Designing a nanobody against RepB

The target is the replication protein RepB from Bifidobacterium, possibly just one domain of it. The binder is a 118-residue nanobody, numbered sequentially along its chain rather than by an antibody scheme.

Target sequence: MTIQTIRKKRPLPAKELAEAYGVSVRTIKYWNSQTREDWIDEQATLRESIRAYHDDDGHSWSQTAEHFNMTQGAVRQRAYRARKEREAEAKAARPE

Starting nanobody: QVQLQESGGGLVQAGGSLRLSCAGSGRTSSILIMAWFRQAPGKEREFVSSILLRKGTPVYRDSVKGRFTIARDNAANAVYLQMNSLKPEDTAVYYCAAGYSITDFPYWGQGTQVTVSS

Co-folded model of the target and the binder:
């Protein structure tokens, strides 16, 4: 556990981070946006895993909830969102 | 539950090059970012470079930009720091770090010494 983990309730201003890291403020803002994008991608991967565990592997919602340590409502909602994401990706994969 | 091991440090003449490696093991699947920090004697630890593991996006401290290059090897769970045009002020212990954001690095290696002679 780092000092930053202990104090993550209030992030440091971009100017202070830029000084601490020896980079420009623009670089800090870019860096933060890219790590946010990575987190968003990880959440999408989790949603697809939940969908596949139920839809493809044939586990019940109760089994899925237990496996992912979530409520049944939460796993159902995430699976629903993943189905919509798959539909959107399939639509976008048709180039013309 | 992530272990990091640095290698590749050593003694080199000014203008020379070194390549540092950092191998990650353990539960690495949730790690989003890896970075290099360094600490010279009597100074505070400072950021050198980082790389986002999914996209490969690098960030460099301004003083090393153009001389150092960070890269990742997905198959090896490793990151590398190619250090060119080394200067005596680059002399430090170099640490590999891994974590989840630019301000959240819970995992650290033991460090590898880089010494640049004039």

The site on RepB is mostly helical. It takes in residues near the N-terminus and much of the stretch from Leu17 to Glu42, including a short loop from Gly22 to Ser24.

Every structure and outcome here comes from computation, and none from an assay. Each variant is compared with the reference, the best design up to that point, and all substitutions are in the binder. The first reference is the starting nanobody, which has no reliable predicted pose on the target.

True or false: would p.Val59Ile in CDR2 with p.Pro106Leu in CDR3 cost the binder some predicted binding? False; it stays about the same, and neither substitution is kept. Both add hydrophobic bulk, but the nanobody still cannot be placed with confidence, so there are no contacts to interpret.

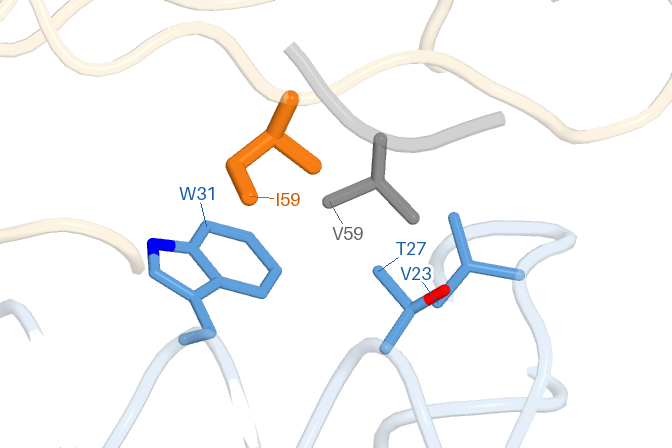
The binder's p.Val59Ile is shown near target Val23, Thr27 and Trp31, with the old side chain gray, the new one orange and target residues blue. Dashes in these pictures mark polar contacts in a single prediction; the text follows the consensus of the predictions, so the two can differ.

What does p.Ser50His in CDR2 do to target engagement? Predicted engagement is weaker, and Ser50 stays. A small hydroxyl side chain gives way to a bulkier ring, but with both poses uncertain, contacts cannot explain the decline.

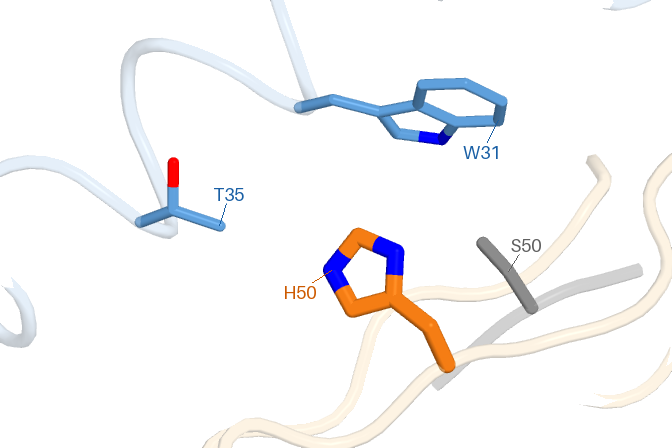
The binder's p.Ser50His is shown with target Trp31 and Thr35.

Does p.Leu32Tyr in CDR1 with p.Tyr100Arg in CDR3 help, hurt or make no difference? The pair helps greatly in the prediction and becomes the reference. A confident pose appears, with Tyr32 lying against target Thr35, Asp38, Trp39 and Glu42 and hydrogen bonding to Glu42. Arg100 only grazes target Thr35, although its positive charge may suit the acidic surface nearby. Neither substitution can be credited alone.

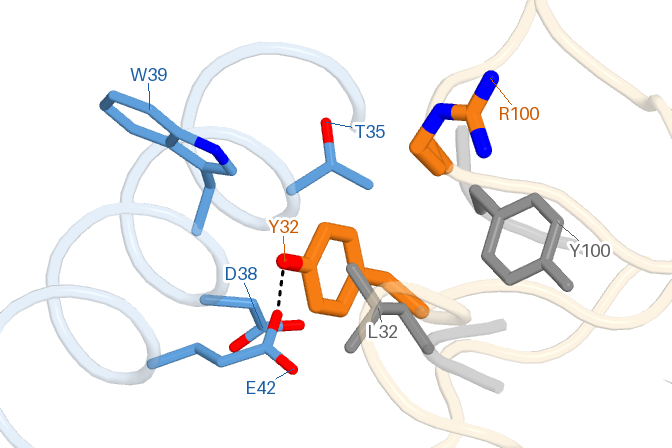
The binder's p.Leu32Tyr and p.Tyr100Arg are shown with target Thr35, Asp38, Trp39 and Glu42.

How does predicted affinity change with p.Thr57Ile in CDR2? It holds about steady, and the reference stands. Thr57 both touches target Tyr30 and hydrogen bonds to it, whereas isoleucine, lacking a hydroxyl, keeps only the packing. The bond appears dispensable, perhaps because extra nonpolar surface makes up for it.

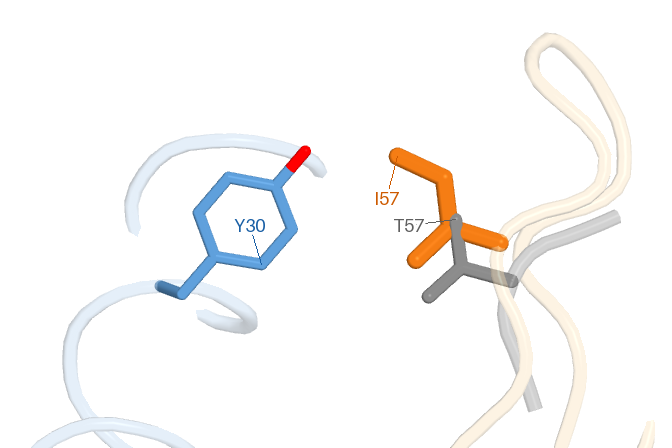
The binder's p.Thr57Ile is shown with target Tyr30.

Should p.Ile33Gln in CDR1, with p.Thr57Ile and p.Val59Ile in CDR2, go into an affinity-maturation round? Yes; predicted binding improves, and all three enter the reference. Ile33 rests on target Thr35, while Gln33 lies against target Trp31 and hydrogen bonds to it. Ile57 gives up the bond to target Tyr30 but touches both Tyr30 and Gln34, and Ile59 keeps valine's contacts with target Thr27 and Trp31. The new polar link is a plausible source of the gain, though this variant does not isolate it.

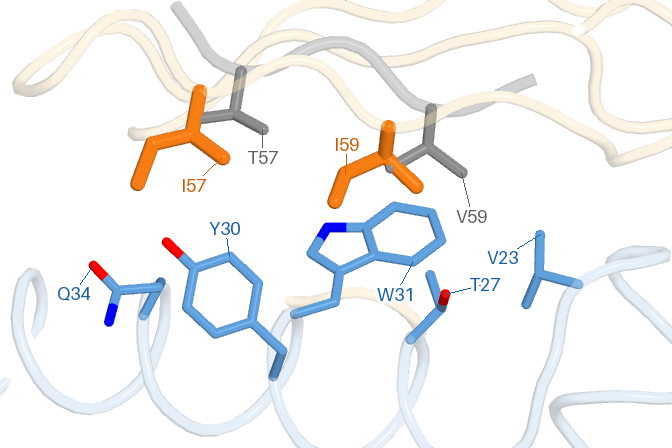
The binder's p.Val59Ile and p.Thr57Ile are shown with target Val23, Thr27, Tyr30, Trp31 and Gln34.

True or false: would p.Lys55Asp in CDR2 with p.Asp104Leu in CDR3 reduce predicted binding? True, by a large margin, and both are discarded. Lys55 hydrogen bonds to target Gln34 and forms a salt bridge with Glu37, but Asp55 merely brushes Gln34. Leu104 loses the salt bridge from Asp104 to target Arg7 and finds no lasting partner. Two charge pairs vanish and a carboxylate arrives near an acidic helix, any of which could contribute.

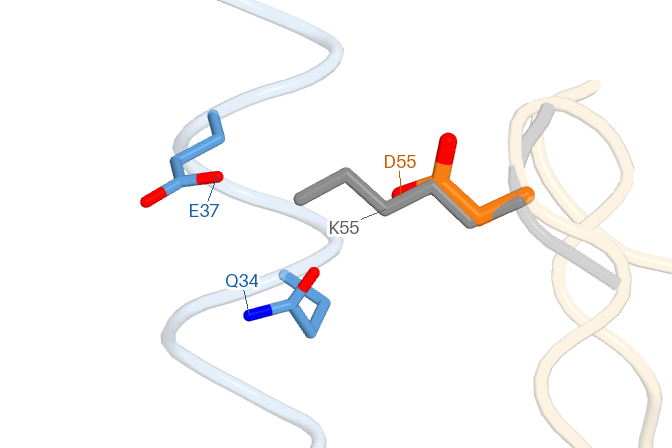
The binder's p.Lys55Asp is shown with target Gln34 and Glu37.

What follows for target engagement from p.Leu52Val in CDR2 with p.Asp104Glu in CDR3? Predicted engagement weakens, so the reference is unchanged. Leu52 spans target Trp31 and Gln34, while the shorter valine reaches only Gln34. Glu104 keeps the negative charge yet loses the salt bridge to target Arg7, making only faint contact with Ile6. Even conservative substitutions can apparently put a side chain out of register.

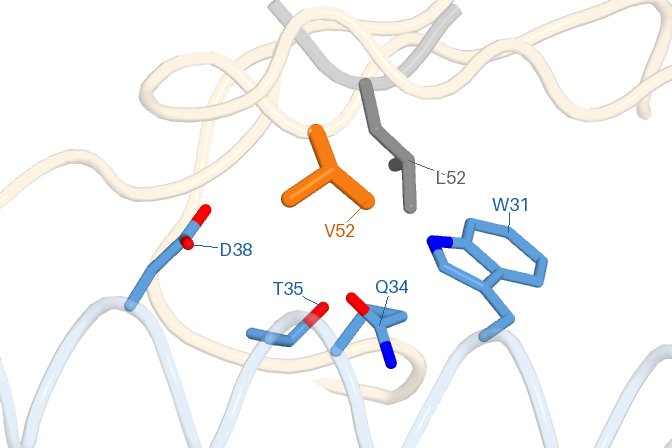
The binder's p.Leu52Val is shown with target Trp31, Gln34, Thr35 and Asp38.

Is p.Tyr32Val in CDR1 helpful, harmful or neutral? It is predicted to be neutral and is not kept. Valine loses tyrosine's contact and hydrogen bond with target Glu42, but still touches Asp38 and Trp39 and adds Thr35. Meanwhile binder Arg54 trades a salt bridge with target Asp38 for one with Glu42. The aromatic ring seems unnecessary in this design, perhaps because its neighbors adjust.

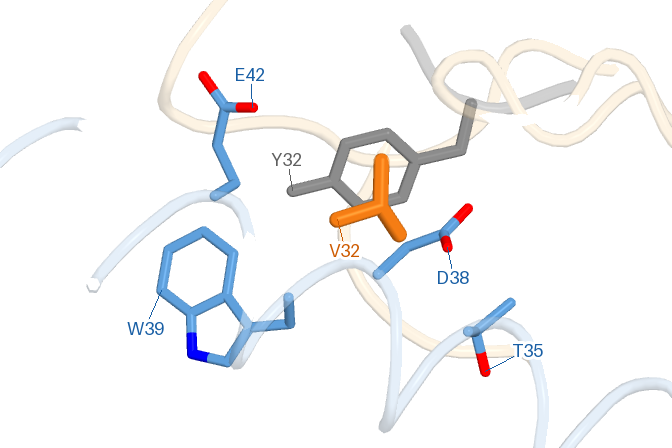
The binder's p.Tyr32Val is shown with target Thr35, Asp38, Trp39 and Glu42.

What happens to predicted affinity with p.Tyr32Arg in CDR1 and p.Lys55Arg in CDR2? It changes little, and neither is adopted. Arg32 stays against target Trp39 and turns the hydrogen bond with Glu42 into a salt bridge. Arg55 keeps the bond to target Gln34, touches Asp38 and pairs with Asp41 instead of Glu37. Binder Arg54, however, loses its salt bridge to target Asp38, so the charge pairs may be rearranged more than improved.

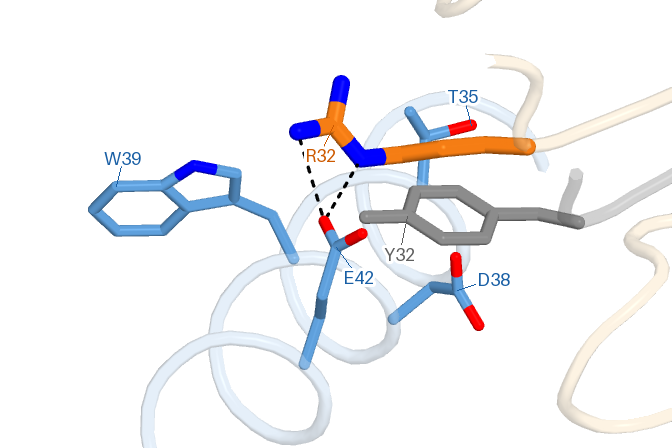
The binder's p.Tyr32Arg is shown with target Thr35, Asp38, Trp39 and Glu42.

Does p.Tyr32Ser in CDR1 belong in an affinity-maturation round? Yes; it improves predicted binding and becomes the reference. Serine gives up tyrosine's contacts with target Trp39 and Glu42 and scarcely reaches Asp38, so its own contacts do not explain the gain. Elsewhere, binder Gln33 gains a hydrogen bond to target Thr35, Ile59 meets Tyr30 and Lys55 pairs with Asp41, while a few other contacts lapse. A small, uncharged side chain may let the surrounding loops settle better.

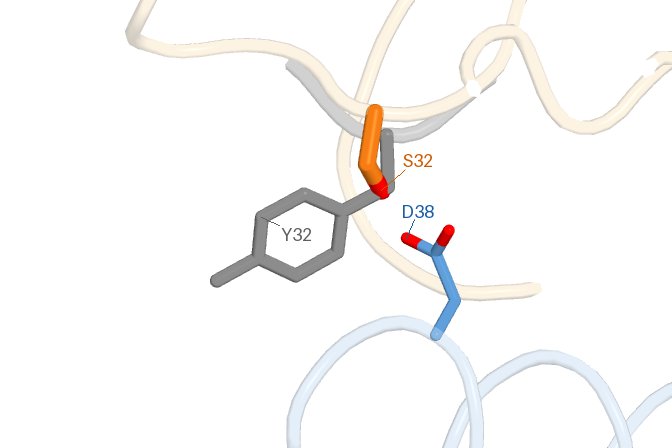
The binder's p.Tyr32Ser is shown with target Asp38, the old binder laid onto the new pose.

True or false: is predicted binding lost with p.Lys55Pro in CDR2 and p.Thr103Ser in CDR3? True; the loss is large, and the pair is rejected. The reference has Lys55 paired with target Asp41 and Thr103 against target Ile6, but the variant has no dependable pose. Proline removes a charge and restricts the backbone, while serine removes a methyl group, and their effects cannot be separated.

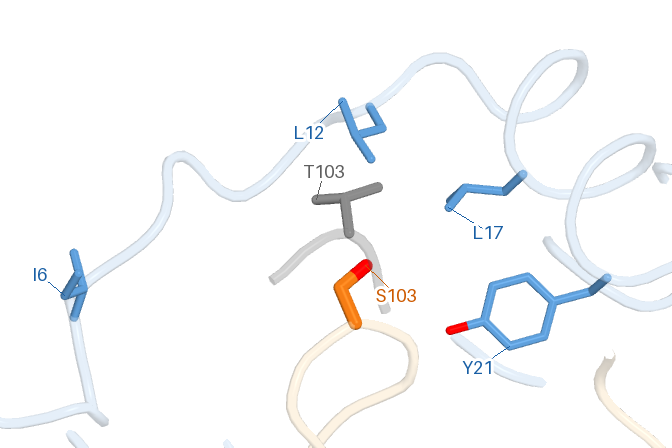
The binder's p.Thr103Ser is shown with target Ile6, Leu12, Leu17 and Tyr21.

How does target engagement respond to p.Leu52Ile in CDR2 with p.Ile102Asn in CDR3? It is predicted to strengthen, and both join the reference. Ile52 keeps leucine's contact with target Gln34 and adds Asp38. Asn102 retains the backbone hydrogen bond to target Tyr21 and the packing against Tyr21 and Trp31, and exchanges contact with Ile28 for a hydrogen bond to Asn32. An amide may suit this partly polar spot, though either substitution could supply the gain.

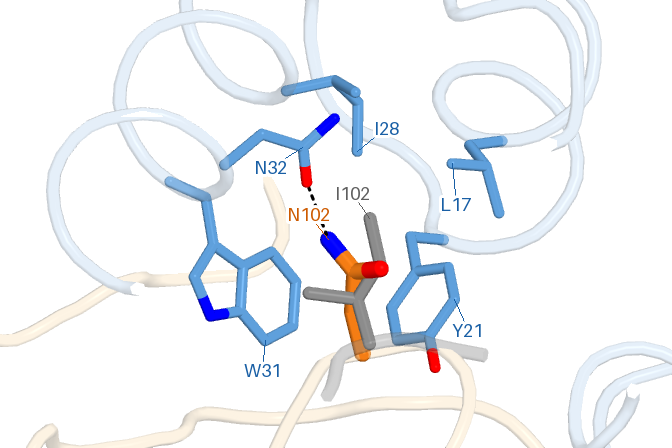
The binder's p.Ile102Asn is shown with target Leu17, Tyr21, Ile28, Trp31 and Asn32.

Does p.Gln33Lys in CDR1 with p.Ile59Ser in CDR2 help, hurt or leave things alone? The pair hurts badly in the prediction and is dropped. In the reference, Gln33 hydrogen bonds to target Trp31 and Thr35, and Ile59 covers target Thr27, Tyr30 and Trp31. The variant cannot be confidently placed. Lysine cannot accept hydrogen bonds as an amide does, and serine offers little nonpolar surface, so both may weaken the hold around target Trp31.

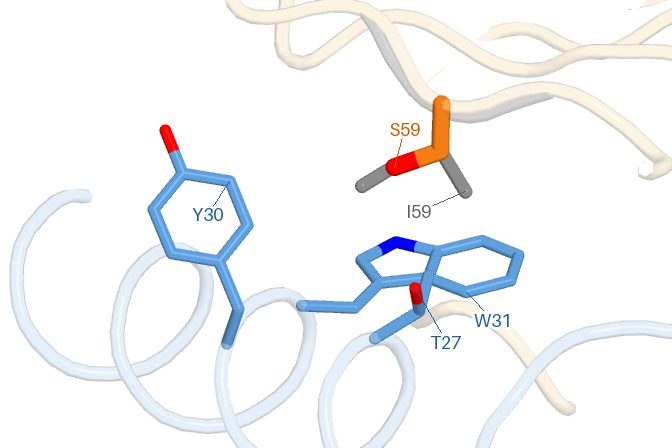
The binder's p.Ile59Ser is shown with target Thr27, Tyr30 and Trp31, the variant laid onto the reference's pose.

Where does predicted affinity go with p.Ser50Trp in CDR2 plus p.Ser101Thr and p.Thr103Pro in CDR3? It falls sharply, and none is kept. Trp50 extends serine's contact with target Trp31 to Tyr30 and Gln34, and position 101 still only skims target Thr35. Pro103 leaves target Ile6 for Leu17, Ile28, Trp31 and Asn32. The pose shifts, however, and binder Gln33 loses both hydrogen bonds. The added packing may come at the expense of a better overall fit.

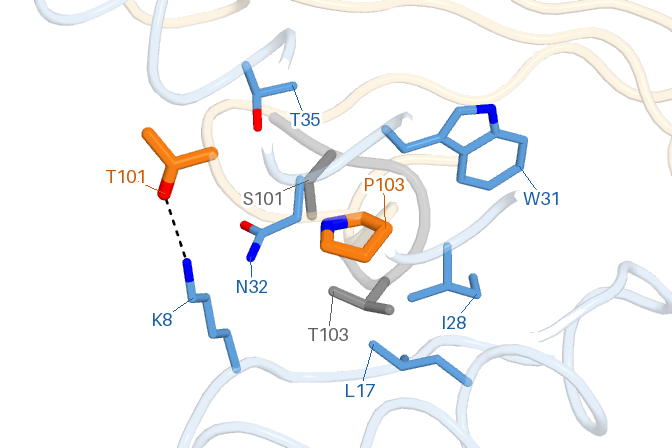
The binder's p.Thr103Pro and p.Ser101Thr are shown with target Lys8, Leu17, Ile28, Trp31, Asn32 and Thr35, the old binder laid onto the new pose.

Should p.Arg54Asn in CDR2 with p.Ser101Ile in CDR3 be taken into affinity maturation? No; predicted binding is much weaker, and the reference stands. Arg54 lies along target Asp38 and Glu42 and forms salt bridges with both, which a short, neutral asparagine cannot do. Isoleucine also adds bulk where Ser101 lightly meets target Thr35. With no trustworthy pose for the variant, either explanation remains possible.

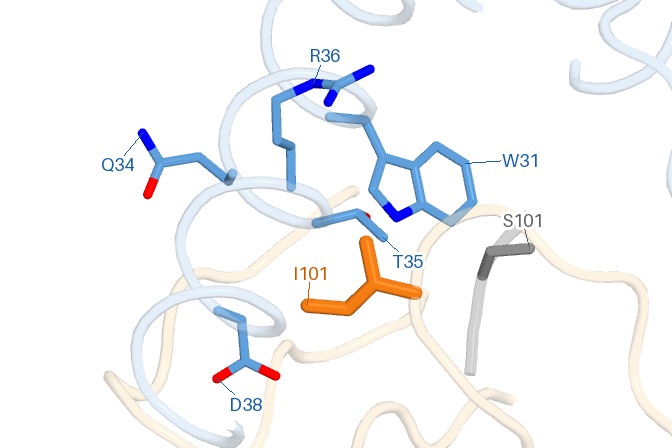
The binder's p.Ser101Ile is shown with target Trp31, Gln34, Thr35, Arg36 and Asp38, the variant laid onto the reference's pose.

True or false: would p.Ser101Thr, p.Asn102Asp and p.Phe105Arg, all in CDR3, lower predicted binding? True, and steeply, so all are set aside. The pose becomes uncertain. In the reference, Asn102 and Phe105 both lie against target Trp31, and Asn102 also bonds to Tyr21 and Asn32. Placing two charges against this aromatic surface is probably costly, although a contribution from Thr101 cannot be excluded.

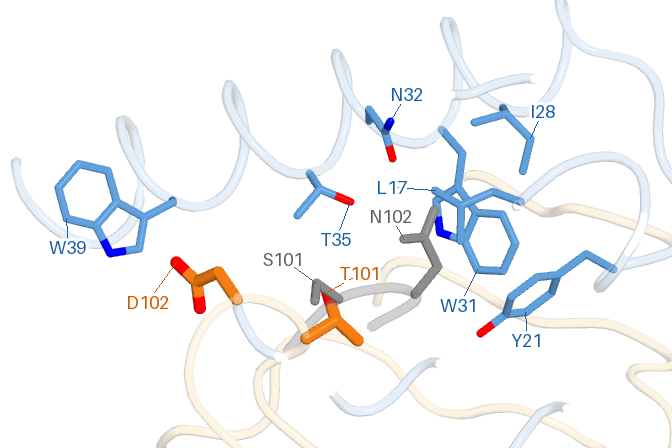
The binder's p.Asn102Asp and p.Ser101Thr are shown with target Leu17, Tyr21, Ile28, Trp31, Asn32, Thr35 and Trp39, the variant laid onto the reference's pose.

What do p.Ser50Thr, p.Arg54Thr and p.Lys55Gly, all in CDR2, mean for target engagement? Predicted engagement is far weaker, and they are not carried forward. Thr50 touches target Trp31 as serine does, but neither Thr54 nor Gly55 holds a stable contact. Their predecessors' salt bridges to target Asp38, Glu42 and Asp41 disappear, as does the one from binder Arg100 to Glu42. Lost charge pairing is the likeliest cause.

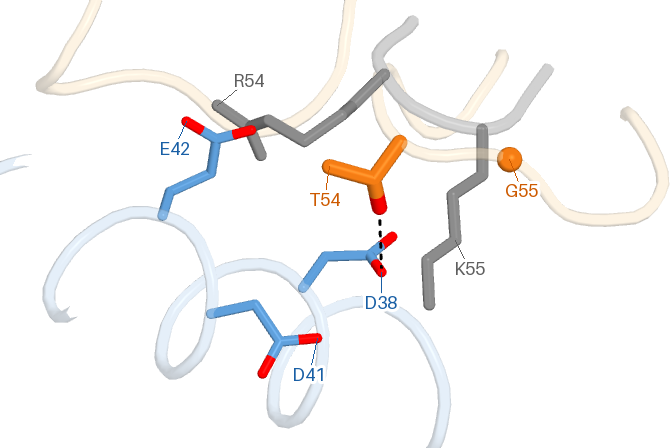
The binder's p.Arg54Thr and p.Lys55Gly are shown with target Asp38, Asp41 and Glu42.

Is p.Gln33Phe in CDR1 a help, a harm or neither? It does great harm in the prediction, and Gln33 stays. Phenylalanine touches the same target residues, Trp31 and Thr35, but can make neither of glutamine's hydrogen bonds. Binder Lys55 also moves from target Asp41 to Glu37. This single substitution suggests that the position needs well-placed polar bonds more than hydrophobic bulk.

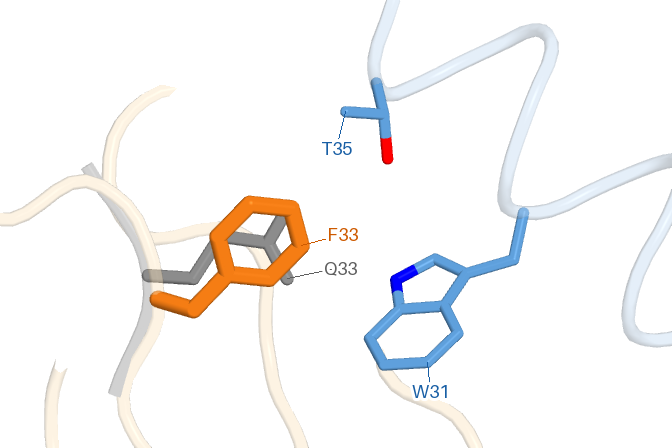
The binder's p.Gln33Phe is shown with target Trp31 and Thr35.

How is predicted affinity affected by p.Ser32Asp in CDR1? It drops a long way, and Ser32 stays. Where serine hardly touches target Asp38, aspartate brings a like charge close to it. Binder Lys55 also loses its salt bridge to target Asp41, gaining a hydrogen bond to Gln34. Repulsion is the likely cause, since tyrosine, valine and serine are all tolerated here, as is arginine alongside p.Lys55Arg.

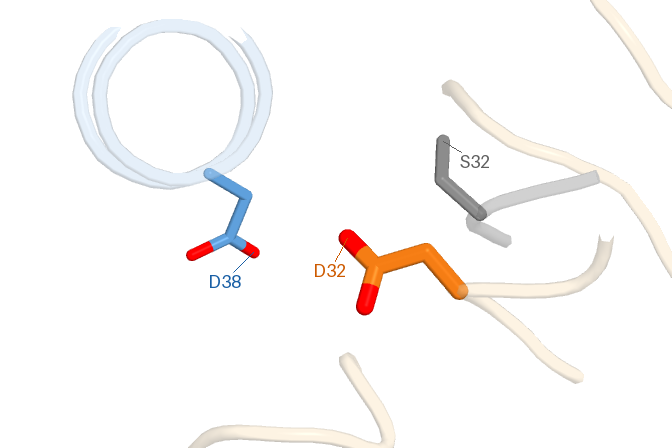
The binder's p.Ser32Asp is shown with target Asp38.

The best design overall carries p.Leu32Ser, p.Ile33Gln, p.Leu52Ile, p.Thr57Ile, p.Val59Ile, p.Tyr100Arg and p.Ile102Asn. It is predicted to bind far better than the starting nanobody, with a confidently modelled interface.

Final nanobody: QVQLQESGGGLVQAGGSLRLSCAGSGRTSSISQMAWFRQAPGKEREFVSSIILRKGIPIYRDSVKGRFTIARDNAANAVYLQMNSLKPEDTAVYYCAAGRSNTDFPYWGQGTQVTVSS

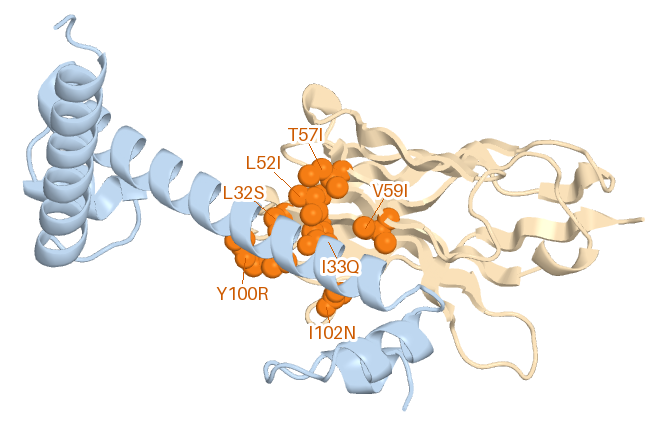
The whole final complex is shown with the target pale blue, the binder pale orange and side chains that differ from the start as orange spheres.

The predictions favor a binder that surrounds target Trp31 with both nonpolar and uncharged polar groups. Binder Phe47, Ile59 and Phe105 supply hydrophobic packing, and Ser50 fits beside it as a small residue. Gln33 hydrogen bonds to target Trp31 and Thr35, while Asn102 links Tyr21 and Asn32. Isoleucines at binder positions 52 and 57 cover target Tyr30, Gln34 and Asp38 between them. At the edges, binder Thr103 and framework Phe37 and Glu44 meet the target's N-terminal segment, and framework Arg61 and Asp62 bond to the backbone at target Tyr21 and Gly22.

Against target Asp38, Asp41 and Glu42, the predictions favor long, positive side chains, here binder Arg54, Lys55 and Arg100, with a small neutral serine at position 32. They argue most directly against an acid at 32, a phenylalanine at 33 and a histidine at 50. On the weaker evidence of combined substitutions, they also discourage removing the charges at 54 and 55, shrinking 59, enlarging 101, replacing Asp104 or putting charges at 102 and 105.